The target is a DUF3168 domain-containing protein from Nocardioides simplex.

Target sequence: MVDERVHRDVIVGLLTAAGLVDSAAKPIVFDYGNVPGADGNAGTLPPIHLLLTVERRAAGVFRAGRAGVSGWRITLRGVGRTVDEARWALNKATGALDEQNLLIGGKTSTPVTFNISQAISKDDGRFSGLVAWTYAL

Starting antibody Fv, with VH and VL each numbered sequentially: VH: EVQLQQSGAELVKPGASVKLSCKASGYTFTNYSMHWVKQRPGRGLEWIGRIQPDDGDTKYNLKFKSKATLTVDKPSSTAYMQLSSLTSEDSAVYYCARKHIVADDAMDYWGQGTTLTVSS VL: QAVVTQESALTTSPGETVTLTCRSSTGALGDEYSVNWVQEKPRHLFTGLIGGTGKRVPGVPARFSGSLIGNKAALTITGAQTEDEAIYFCALVNLSYAVFGGGTKLTVL

The predicted pose of the binder on its target:
């Protein structure tokens, strides 16, 4: 069973609870493989959205009497028609994730901690920026 | 049922201030921005600004930035617009309208309007 | 600041197709903004018809459609009805700003 999918679903849940949904209450947060209107996926990509990656950073670091703790990274790219739209999306996501302890499979993570960001810039008529966080579980 | 119920007509003197209200019901108040619009007879609509109820974030048309102040009260699902230093140019009908914050949707529901008359 | 221009008045007949236009002084409408269409009926009754340039609000009759070409947006009413007599406003909208046109009075005779 792939743990990444369980981590992703919990993170998407927090983002949707913070209001990162469309008017039909559907997430505006997508995995790169599930982007509406790309690679055979149905639907139209909303002008304000987030692209999500959740990945294991390193093999678990074993301590005396402990096993199975891994480093994880959340990466979000916020996209909008303007700088304000991209910033709004990233600020909402930050408010939902920063310093939160995730409950995944009955276990509680370390706080989701800021890792790195990229400034908002324009590419192909859209503005986007990036924020990443790390946690251990 | 979505409803935006605005406060009643106002008759005020020049130089005064007034606070107009827009009570929302039938939807999740914090998922929609509240927009305010001015209409004068024979003139189109002028966008005044909008407020996001969740965090109180505001944006204003530069024309109205020193005239209007937008606030919300989340527990009562009510948006407010205060207009200051009133002149006859502020006599108009004022509307609130909702728009989903992130969806590329319409301003679908509007209040019934509040008539403001500024008269000496 | 953008100036949005609409026809001041148009007249049509029941069953006819009529197109209302919305033009921006600043060029292409699809980049920074989407287009909204709003209907005003008597006694200050405002309702949204179209958002996202071409997305019909649920419950709006299928005879209303929106489109965009360059700096020009259009609201087309296919098979106008007498109840469509109203004032129609377009607006350029994004997260931070909106600007309305002057409105088009549509008469259906």
């Amino acid at each position: 069973m792939v743990d990444e999918r369980v981590h992703r679903d919990v993170i998407v849940g927090l983002l949707t609870a913070a209001g990162l949904v469309d008017s039909a209450a559907k997430p505006i947060v997508f995995d790169y493989g599930n982007v509406p209107g790309a690679d055979g996926n149905a639907g139209t990509l909303p002008p304000i959205h987030l692209l999500l990656t959740v990945e294991r950073r390193a093999a678990g670091v074993f301590r005396a009497g402990r096993a199975g703790v891994s480093g994880w990274r959340i990466t979000l790219r916020g996209v909008g028609r303007t700088v304000d739209e991209a910033r709004w999306a990233l600020n909402k996501a930050t408010g939902a994730l920063d310093e939160q302890n995730l409950l995944i499979g009955g276990k509680t993570s370390t706080p989701v901690t800021f890792n790195i960001s990229q400034a908002i810039s324009k590419d192909d008529g859209r503005f986007s920026g990036l924020v990443a966080w790390t946690y251990a579980l | 049922e979505v409803q935006l119920q605005q406060s009643g007509a106002e008759l005020v003197k020049p130089g005064a201030s007034v606070k107009l209200s827009c009570k929302a019901s039938g939807y999740t108040f914090t998922n929609y921005s509240m927009h305010w619009v001015k209409q004068r007879p024979g003139r189109g609509l002028e966008w005044i600004g909008r407020i996001q109820p969740d965090d109180g974030d505001t944006k204003y048309n530069l024309k109205f930035k020193s005239k209007a102040t937008l606030t919300v009260d989340k527990p009562s699902s009510t948006a407010y617009m205060q207009l200051s230093s009133l002149t006859s140019e502020d006599s108009a009908v004022y509307y609130c309208a909702r728009k989903h914050i992130v969806a590329d949707d319409a301003m679908d529901y509007w209040g019934q309007g509040t008539t403001l008359t500024v008269s000496s | 600041q953008a100036v949005v221009t609409q026809e001041s008045a148009l007249t049509t007949s029941p069953g006819e197709t009529v197109t209302l236009t919305c033009r921006s002084s600043t060029g292409a409408l699809g980049d920074e903004y989407s287009v909204n269409w709003v209907q005003e009926k008597p006694r200050h009754l405002f309702t949204g018809l179209i958002g996202g340039t071409g997305k019909r609000v649920p419950g709006v009759p299928a005879r209303f459609s929106g489109s965009l070409i360059g700096n020009k947006a259009a609201l087309t009413i296919t098979g106008a009805q007498t109840e469509d007599e109203a004032i129609y406003f377009c607006a350029l909208v994004n997260l931070s700003y909106a600007v309305f046109g002057g409105g088009t009075k549509l008469t259906v005779l």

All structures and effects on binding here are computed predictions, not measurements.

## VH D54F

VH Asp54 forms a salt bridge with target Lys92. What does D54F do?

It underperforms the starting design by a wide margin in silico. Phenylalanine rests against Lys92 but cannot pair with its charge, which probably explains the loss.

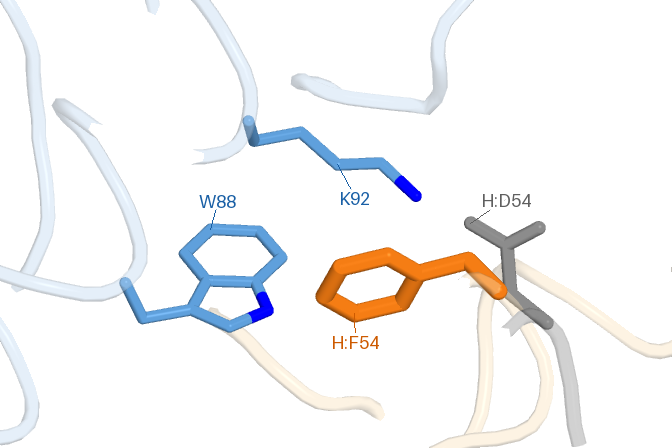
VH D54F beside target Trp88 and Lys92, with the old side chain gray, the new one orange and target residues blue. Dashes in these pictures mark polar contacts in a single prediction; the text follows the consensus of the predictions, so the two can differ.

## VH V102A

In CDR-H3, VH Val102 touches target Ile28, Ile48 and Trp88. How does V102A fare?

It is expected to help, and becomes the template, the design on which further candidates are built. Alanine keeps only the Trp88 contact. VL Asn94 now meets target Thr82, while VH Gln52 loses its hydrogen bond to Trp88. A smaller side chain may let the loop settle more comfortably.

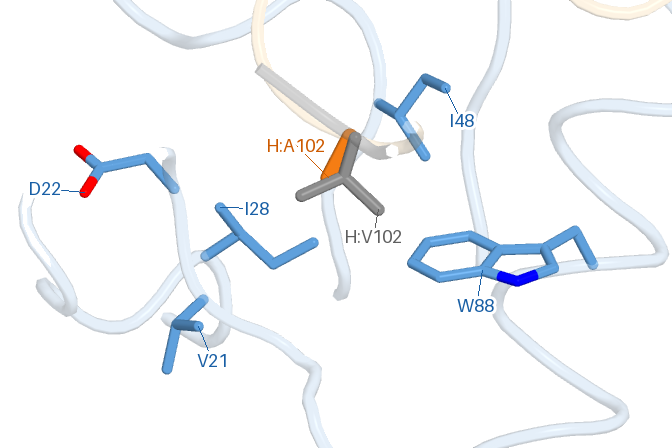
VH V102A near target Ile28, Ile48 and Trp88.

## VH I101V/A103Y

VH Ile101 lies against target Trp88, and VH Ala103 against target Asp22. What follows from I101V/A103Y?

The candidate falls far below the template in silico. Valine still reaches Trp88, but tyrosine finds no stable partner, and new contacts elsewhere do not compensate. The ring may fit poorly, though either substitution could be responsible.

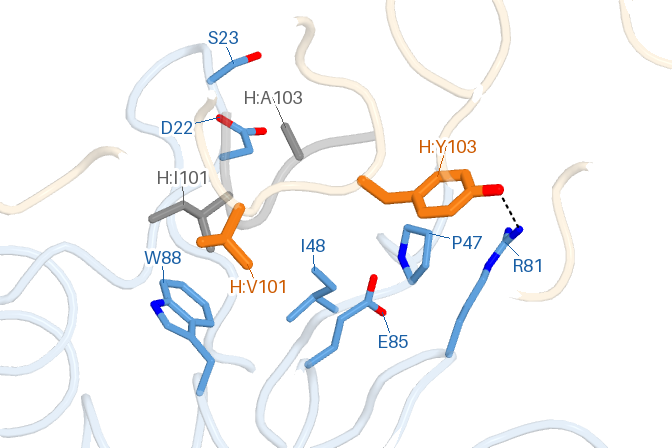
VH I101V/A103Y with target Asp22, Ser23 and Trp88 among the surrounding residues.

## VH Q52N/A102V

VH Gln52 now only grazes target Trp88, while VH Ala102 sits against it. What about Q52N/A102V?

This pair is expected to hurt. Asparagine stays at the edge of Trp88, valine regains target Ile28, and VH His100 loses its hydrogen bond to the backbone of target Asp22. The restored bulk may nudge CDR-H3, but this candidate does not separate the substitutions.

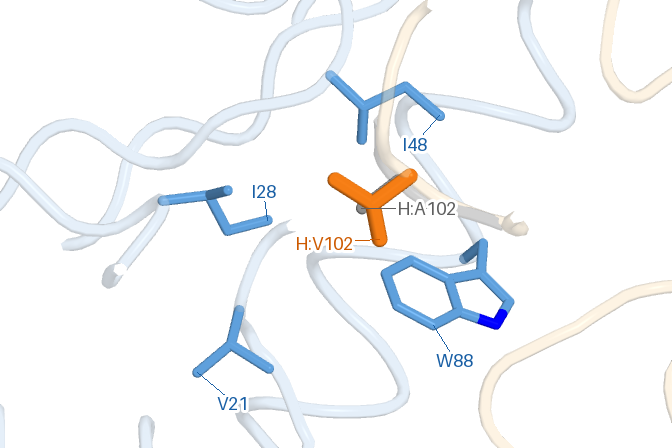
VH A102V near target Val21, Ile28, Ile48 and Trp88.

## VH D54W

What happens when D54W replaces the VH aspartate that pairs with target Lys92?

The candidate underperforms badly in silico. Tryptophan leans on target Trp88 and the antibody shifts position. VH Asn31 gains hydrogen bonds, but the Lys92 salt bridge disappears, as does the one between VH Lys59 and target Asp84. Lost charge and added bulk probably both matter.

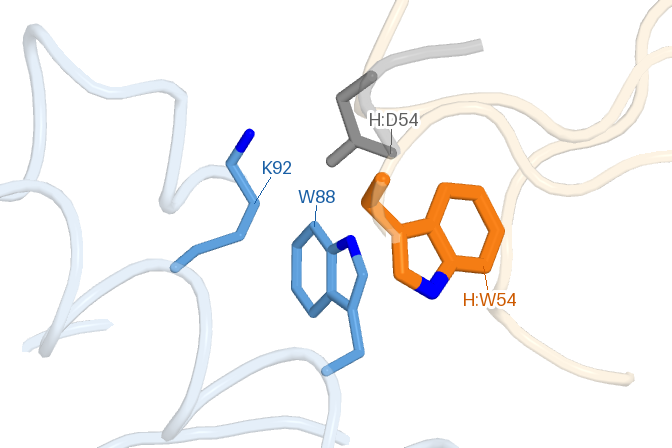
VH D54W beside target Trp88 and Lys92.

## VH D105N

VH Asp105 hydrogen-bonds to target Ser23. How does D105N compare?

It underperforms the template in silico. Asparagine keeps the hydrogen bond, so the contacts do not explain the drop. A charged carboxylate may simply be the better acceptor here.

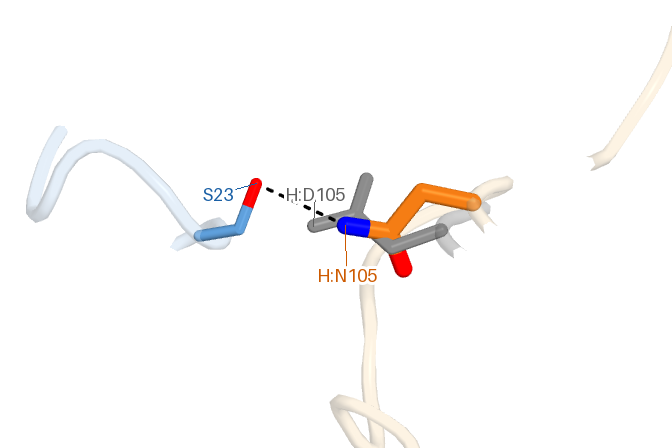
VH D105N beside target Ser23.

## VH A103S/VL S96T

VH Ala103 touches target Asp22, and VL Ser96 hydrogen-bonds to target Thr82 and Asp84. What comes of VH A103S/VL S96T?

The pair outperforms the template in silico, and both substitutions are carried forward. VL Thr96 keeps the hydrogen bonds and adds close contact with Thr82, plausibly through its extra methyl group. VH Ser103 just brushes target Ser23 and Pro47, and VH Ala102 now reaches target Ile28. Neither substitution can be credited alone.

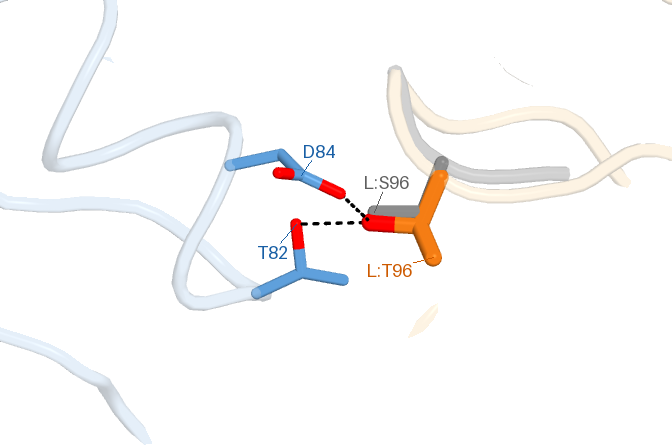
VL S96T beside target Thr82 and Asp84.

## VH D104L

VH Asp104 rests on target Pro47 and forms a salt bridge with target Arg81. What is the effect of D104L?

It is expected to hurt greatly. Leucine touches both residues without pairing charges, and other contacts go, including a hydrogen bond from VL Lys55 to target Ser23. The cause could be the missing charge or a bulky hydrophobic group beside arginine.

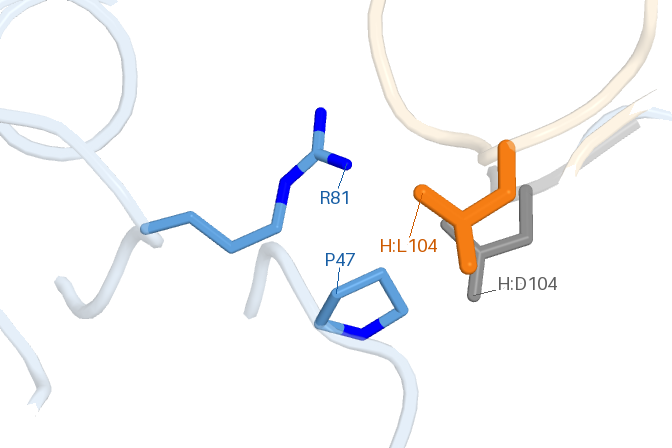
VH D104L beside target Pro47 and Arg81.

## VL L95R

In CDR-L3, VL Leu95 contacts target Asp84, Glu85 and Trp88, and its backbone hydrogen-bonds to Glu85. How does L95R do?

In silico, it underperforms. Arginine makes a salt bridge with Asp84 and still touches Glu85 and Trp88, but the backbone hydrogen bond is gone. The new charge pair apparently does not make up for leucine's fit.

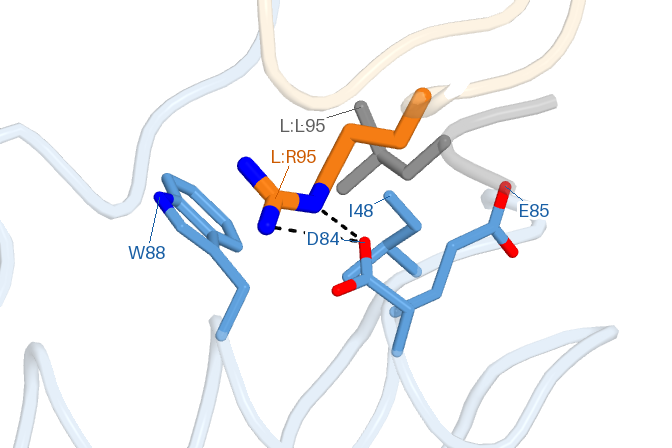
VL L95R among target Ile48, Asp84, Glu85 and Trp88.

## VH A102V

VH Ala102 nestles against target Ile28 and Trp88. What does A102V do on its own?

Restoring valine is expected to hurt considerably. It adds contact with target Ile48, and VH Ser103 gains hydrogen bonds to target Ser23, so the contacts alone do not account for the result. Valine's branched shape may strain the loop's fit.

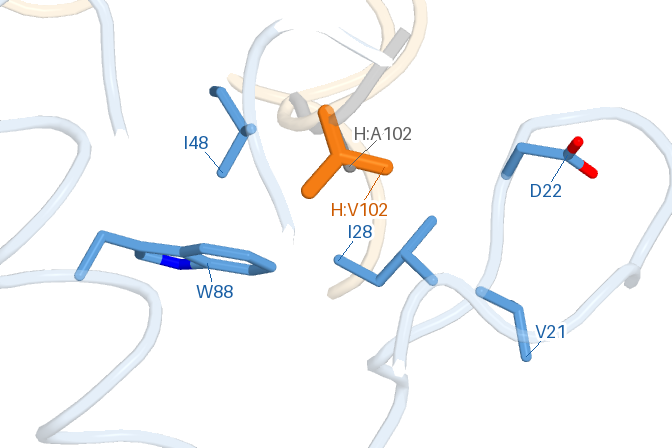
VH A102V facing target Ile28, Ile48 and Trp88.

## VH A102F

And if A102F puts a ring where that VH alanine meets target Ile28 and Trp88?

The template far outperforms this candidate in silico. Phenylalanine additionally reaches target Leu20, Ile48, Ala89 and Lys92, but VH Lys59 loses its salt bridge with target Asp84. As with valine, more hydrophobic contact brings no predicted benefit, suggesting that bulk here disturbs how the antibody sits.

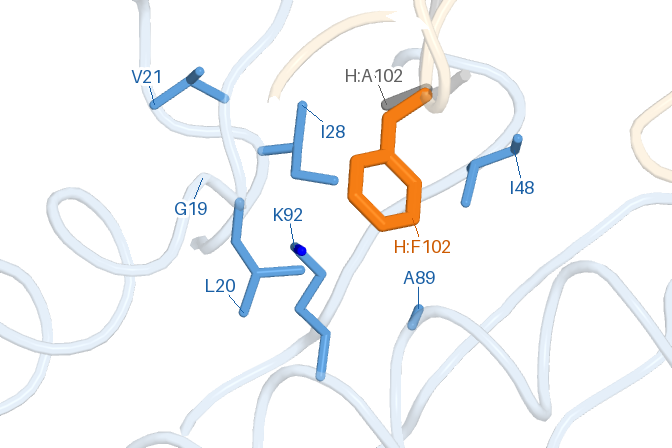
VH A102F among target Leu20, Ile28, Ile48, Ala89 and Lys92.

## VH Y32V/I101S

VH Tyr32 skims target Ser23, and VH Ile101 lies against target Trp88. Where does Y32V/I101S lead?

Together they are expected to hurt severely. Valine has no lasting target contact, serine still meets Trp88, and the salt bridge from VH Lys59 to target Asp84 is lost. Small, polar serine probably covers the indole ring poorly, although removing the tyrosine may also contribute.

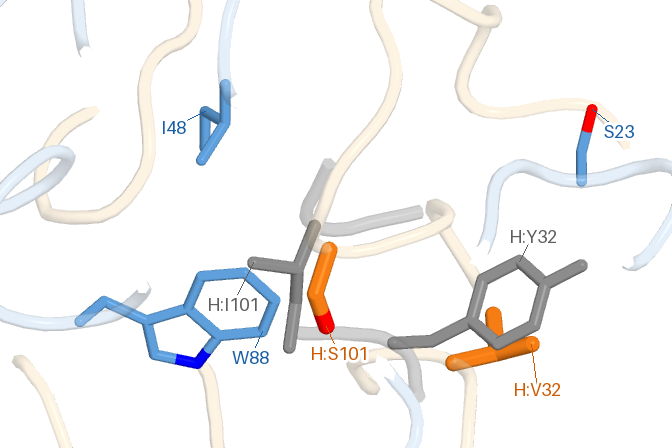
VH Y32V/I101S with target Ser23, Ile48 and Trp88.

## VH T30I

In CDR-H1, VH Thr30 makes only glancing contact with target Lys92. What does T30I change?

The candidate is about level with the template in silico and is not kept. Isoleucine is just as peripheral, which probably explains the tolerance.

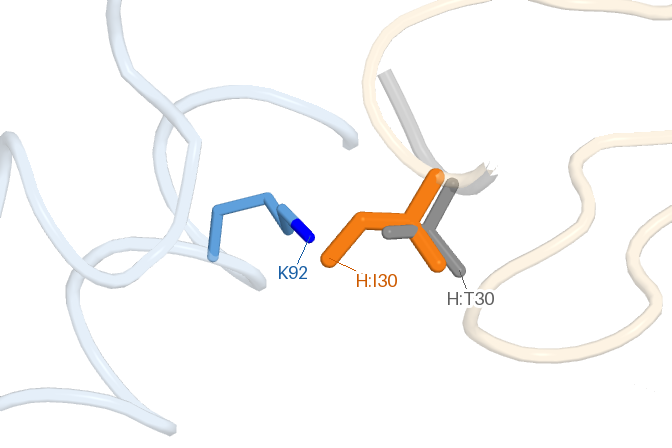
VH T30I near target Lys92.

## VH Q52L

In CDR-H2, VH Gln52 sits at the fringe of target Trp88. How does Q52L fare?

This substitution is expected to help and joins the template. Leucine also only grazes Trp88, while VL Leu95 gains contact with target Ile48. A nonpolar neighbor may suit the indole better, but the direct contacts explain little.

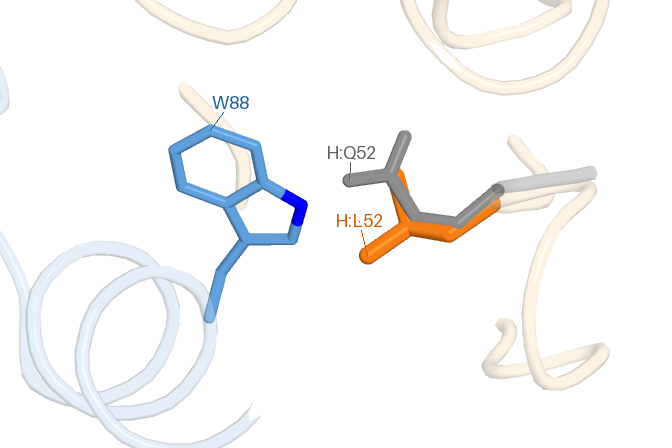
VH Q52L beside target Trp88.

## VH D104A

VH Asp104 still touches target Pro47 and pairs with target Arg81. What happens with D104A?

Predicted binding is about unchanged, and the template keeps aspartate. Alanine retains the Pro47 contact without the salt bridge. That bridge therefore looks dispensable, and leucine's earlier penalty more likely came from its size or shape.

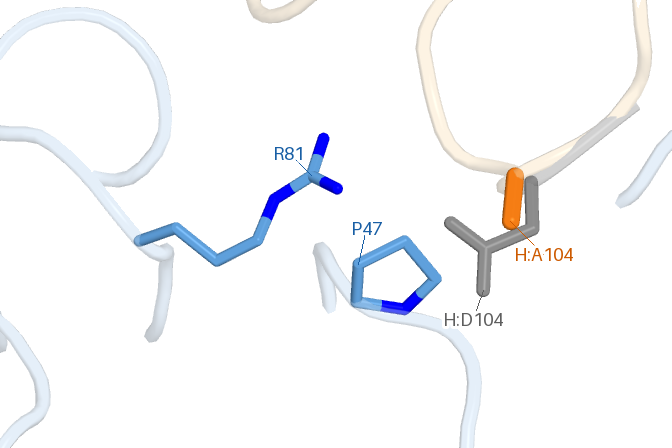
VH D104A beside target Pro47 and Arg81.

## VH D54V

How does D54V, a compact hydrophobic substitution, compare with the VH aspartate bridging to target Lys92?

It underperforms sharply in silico. Valine hardly reaches Lys92, and VL Leu95 loses contact with target Ile48. Since valine, phenylalanine and tryptophan all do poorly despite their different sizes, the lost negative charge is the likeliest common cause.

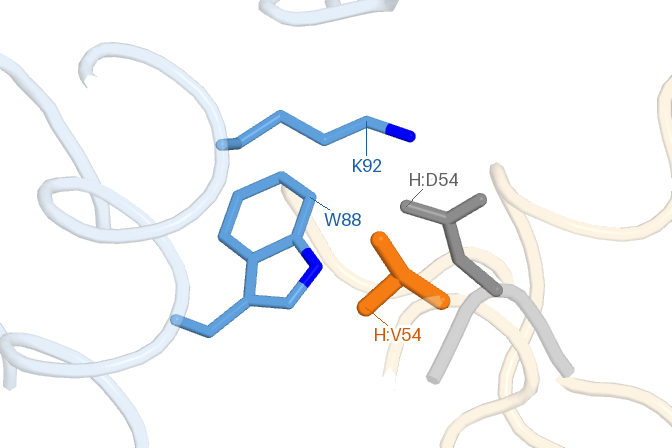
VH D54V beside target Trp88 and Lys92.

## The resulting design

The best design carries VH Q52L/V102A/A103S and VL S96T. It far outperforms the start in silico, and its interface is predicted with confidence.

Final sequence: VH: EVQLQQSGAELVKPGASVKLSCKASGYTFTNYSMHWVKQRPGRGLEWIGRILPDDGDTKYNLKFKSKATLTVDKPSSTAYMQLSSLTSEDSAVYYCARKHIASDDAMDYWGQGTTLTVSS VL: QAVVTQESALTTSPGETVTLTCRSSTGALGDEYSVNWVQEKPRHLFTGLIGGTGKRVPGVPARFSGSLIGNKAALTITGAQTEDEAIYFCALVNLTYAVFGGGTKLTVL

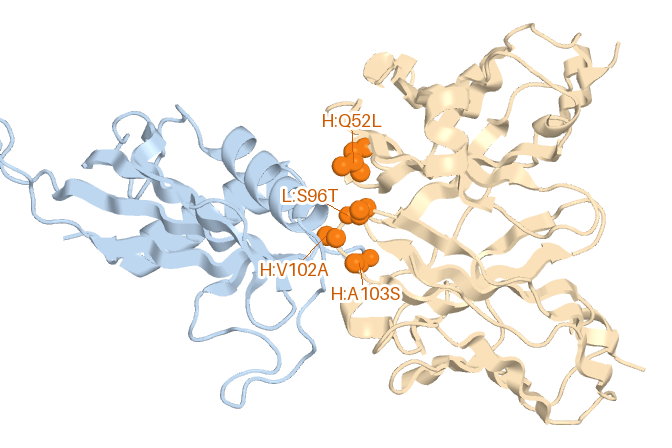
The final complex, with the target pale blue, the antibody pale orange and side chains that differ from the start as orange spheres.

## What does this target want from a binder?

The predictions favor modest hydrophobic side chains around target Trp88: isoleucine at VH 101, alanine at VH 102, leucine at VL 95 and, at the edge, leucine at VH 52.

Around that patch, they favor polar partners. VH Asp54 opposite target Lys92 is the clearest preference, and aspartate is preferred over asparagine at VH 105, facing target Ser23. VH Lys59 pairs with target Asp84, though it was never substituted. VL Thr96 hydrogen-bonds to target Thr82 and Asp84 and is favored in combination with VH Ser103. VH 104 accepts aspartate or alanine.

The predictions argue against hydrophobic replacements at VH 54, valine or phenylalanine at VH 102, leucine at VH 104 and arginine at VL 95. On this surface, an added contact seems to count for less than a side chain that fits without disturbing its neighbors.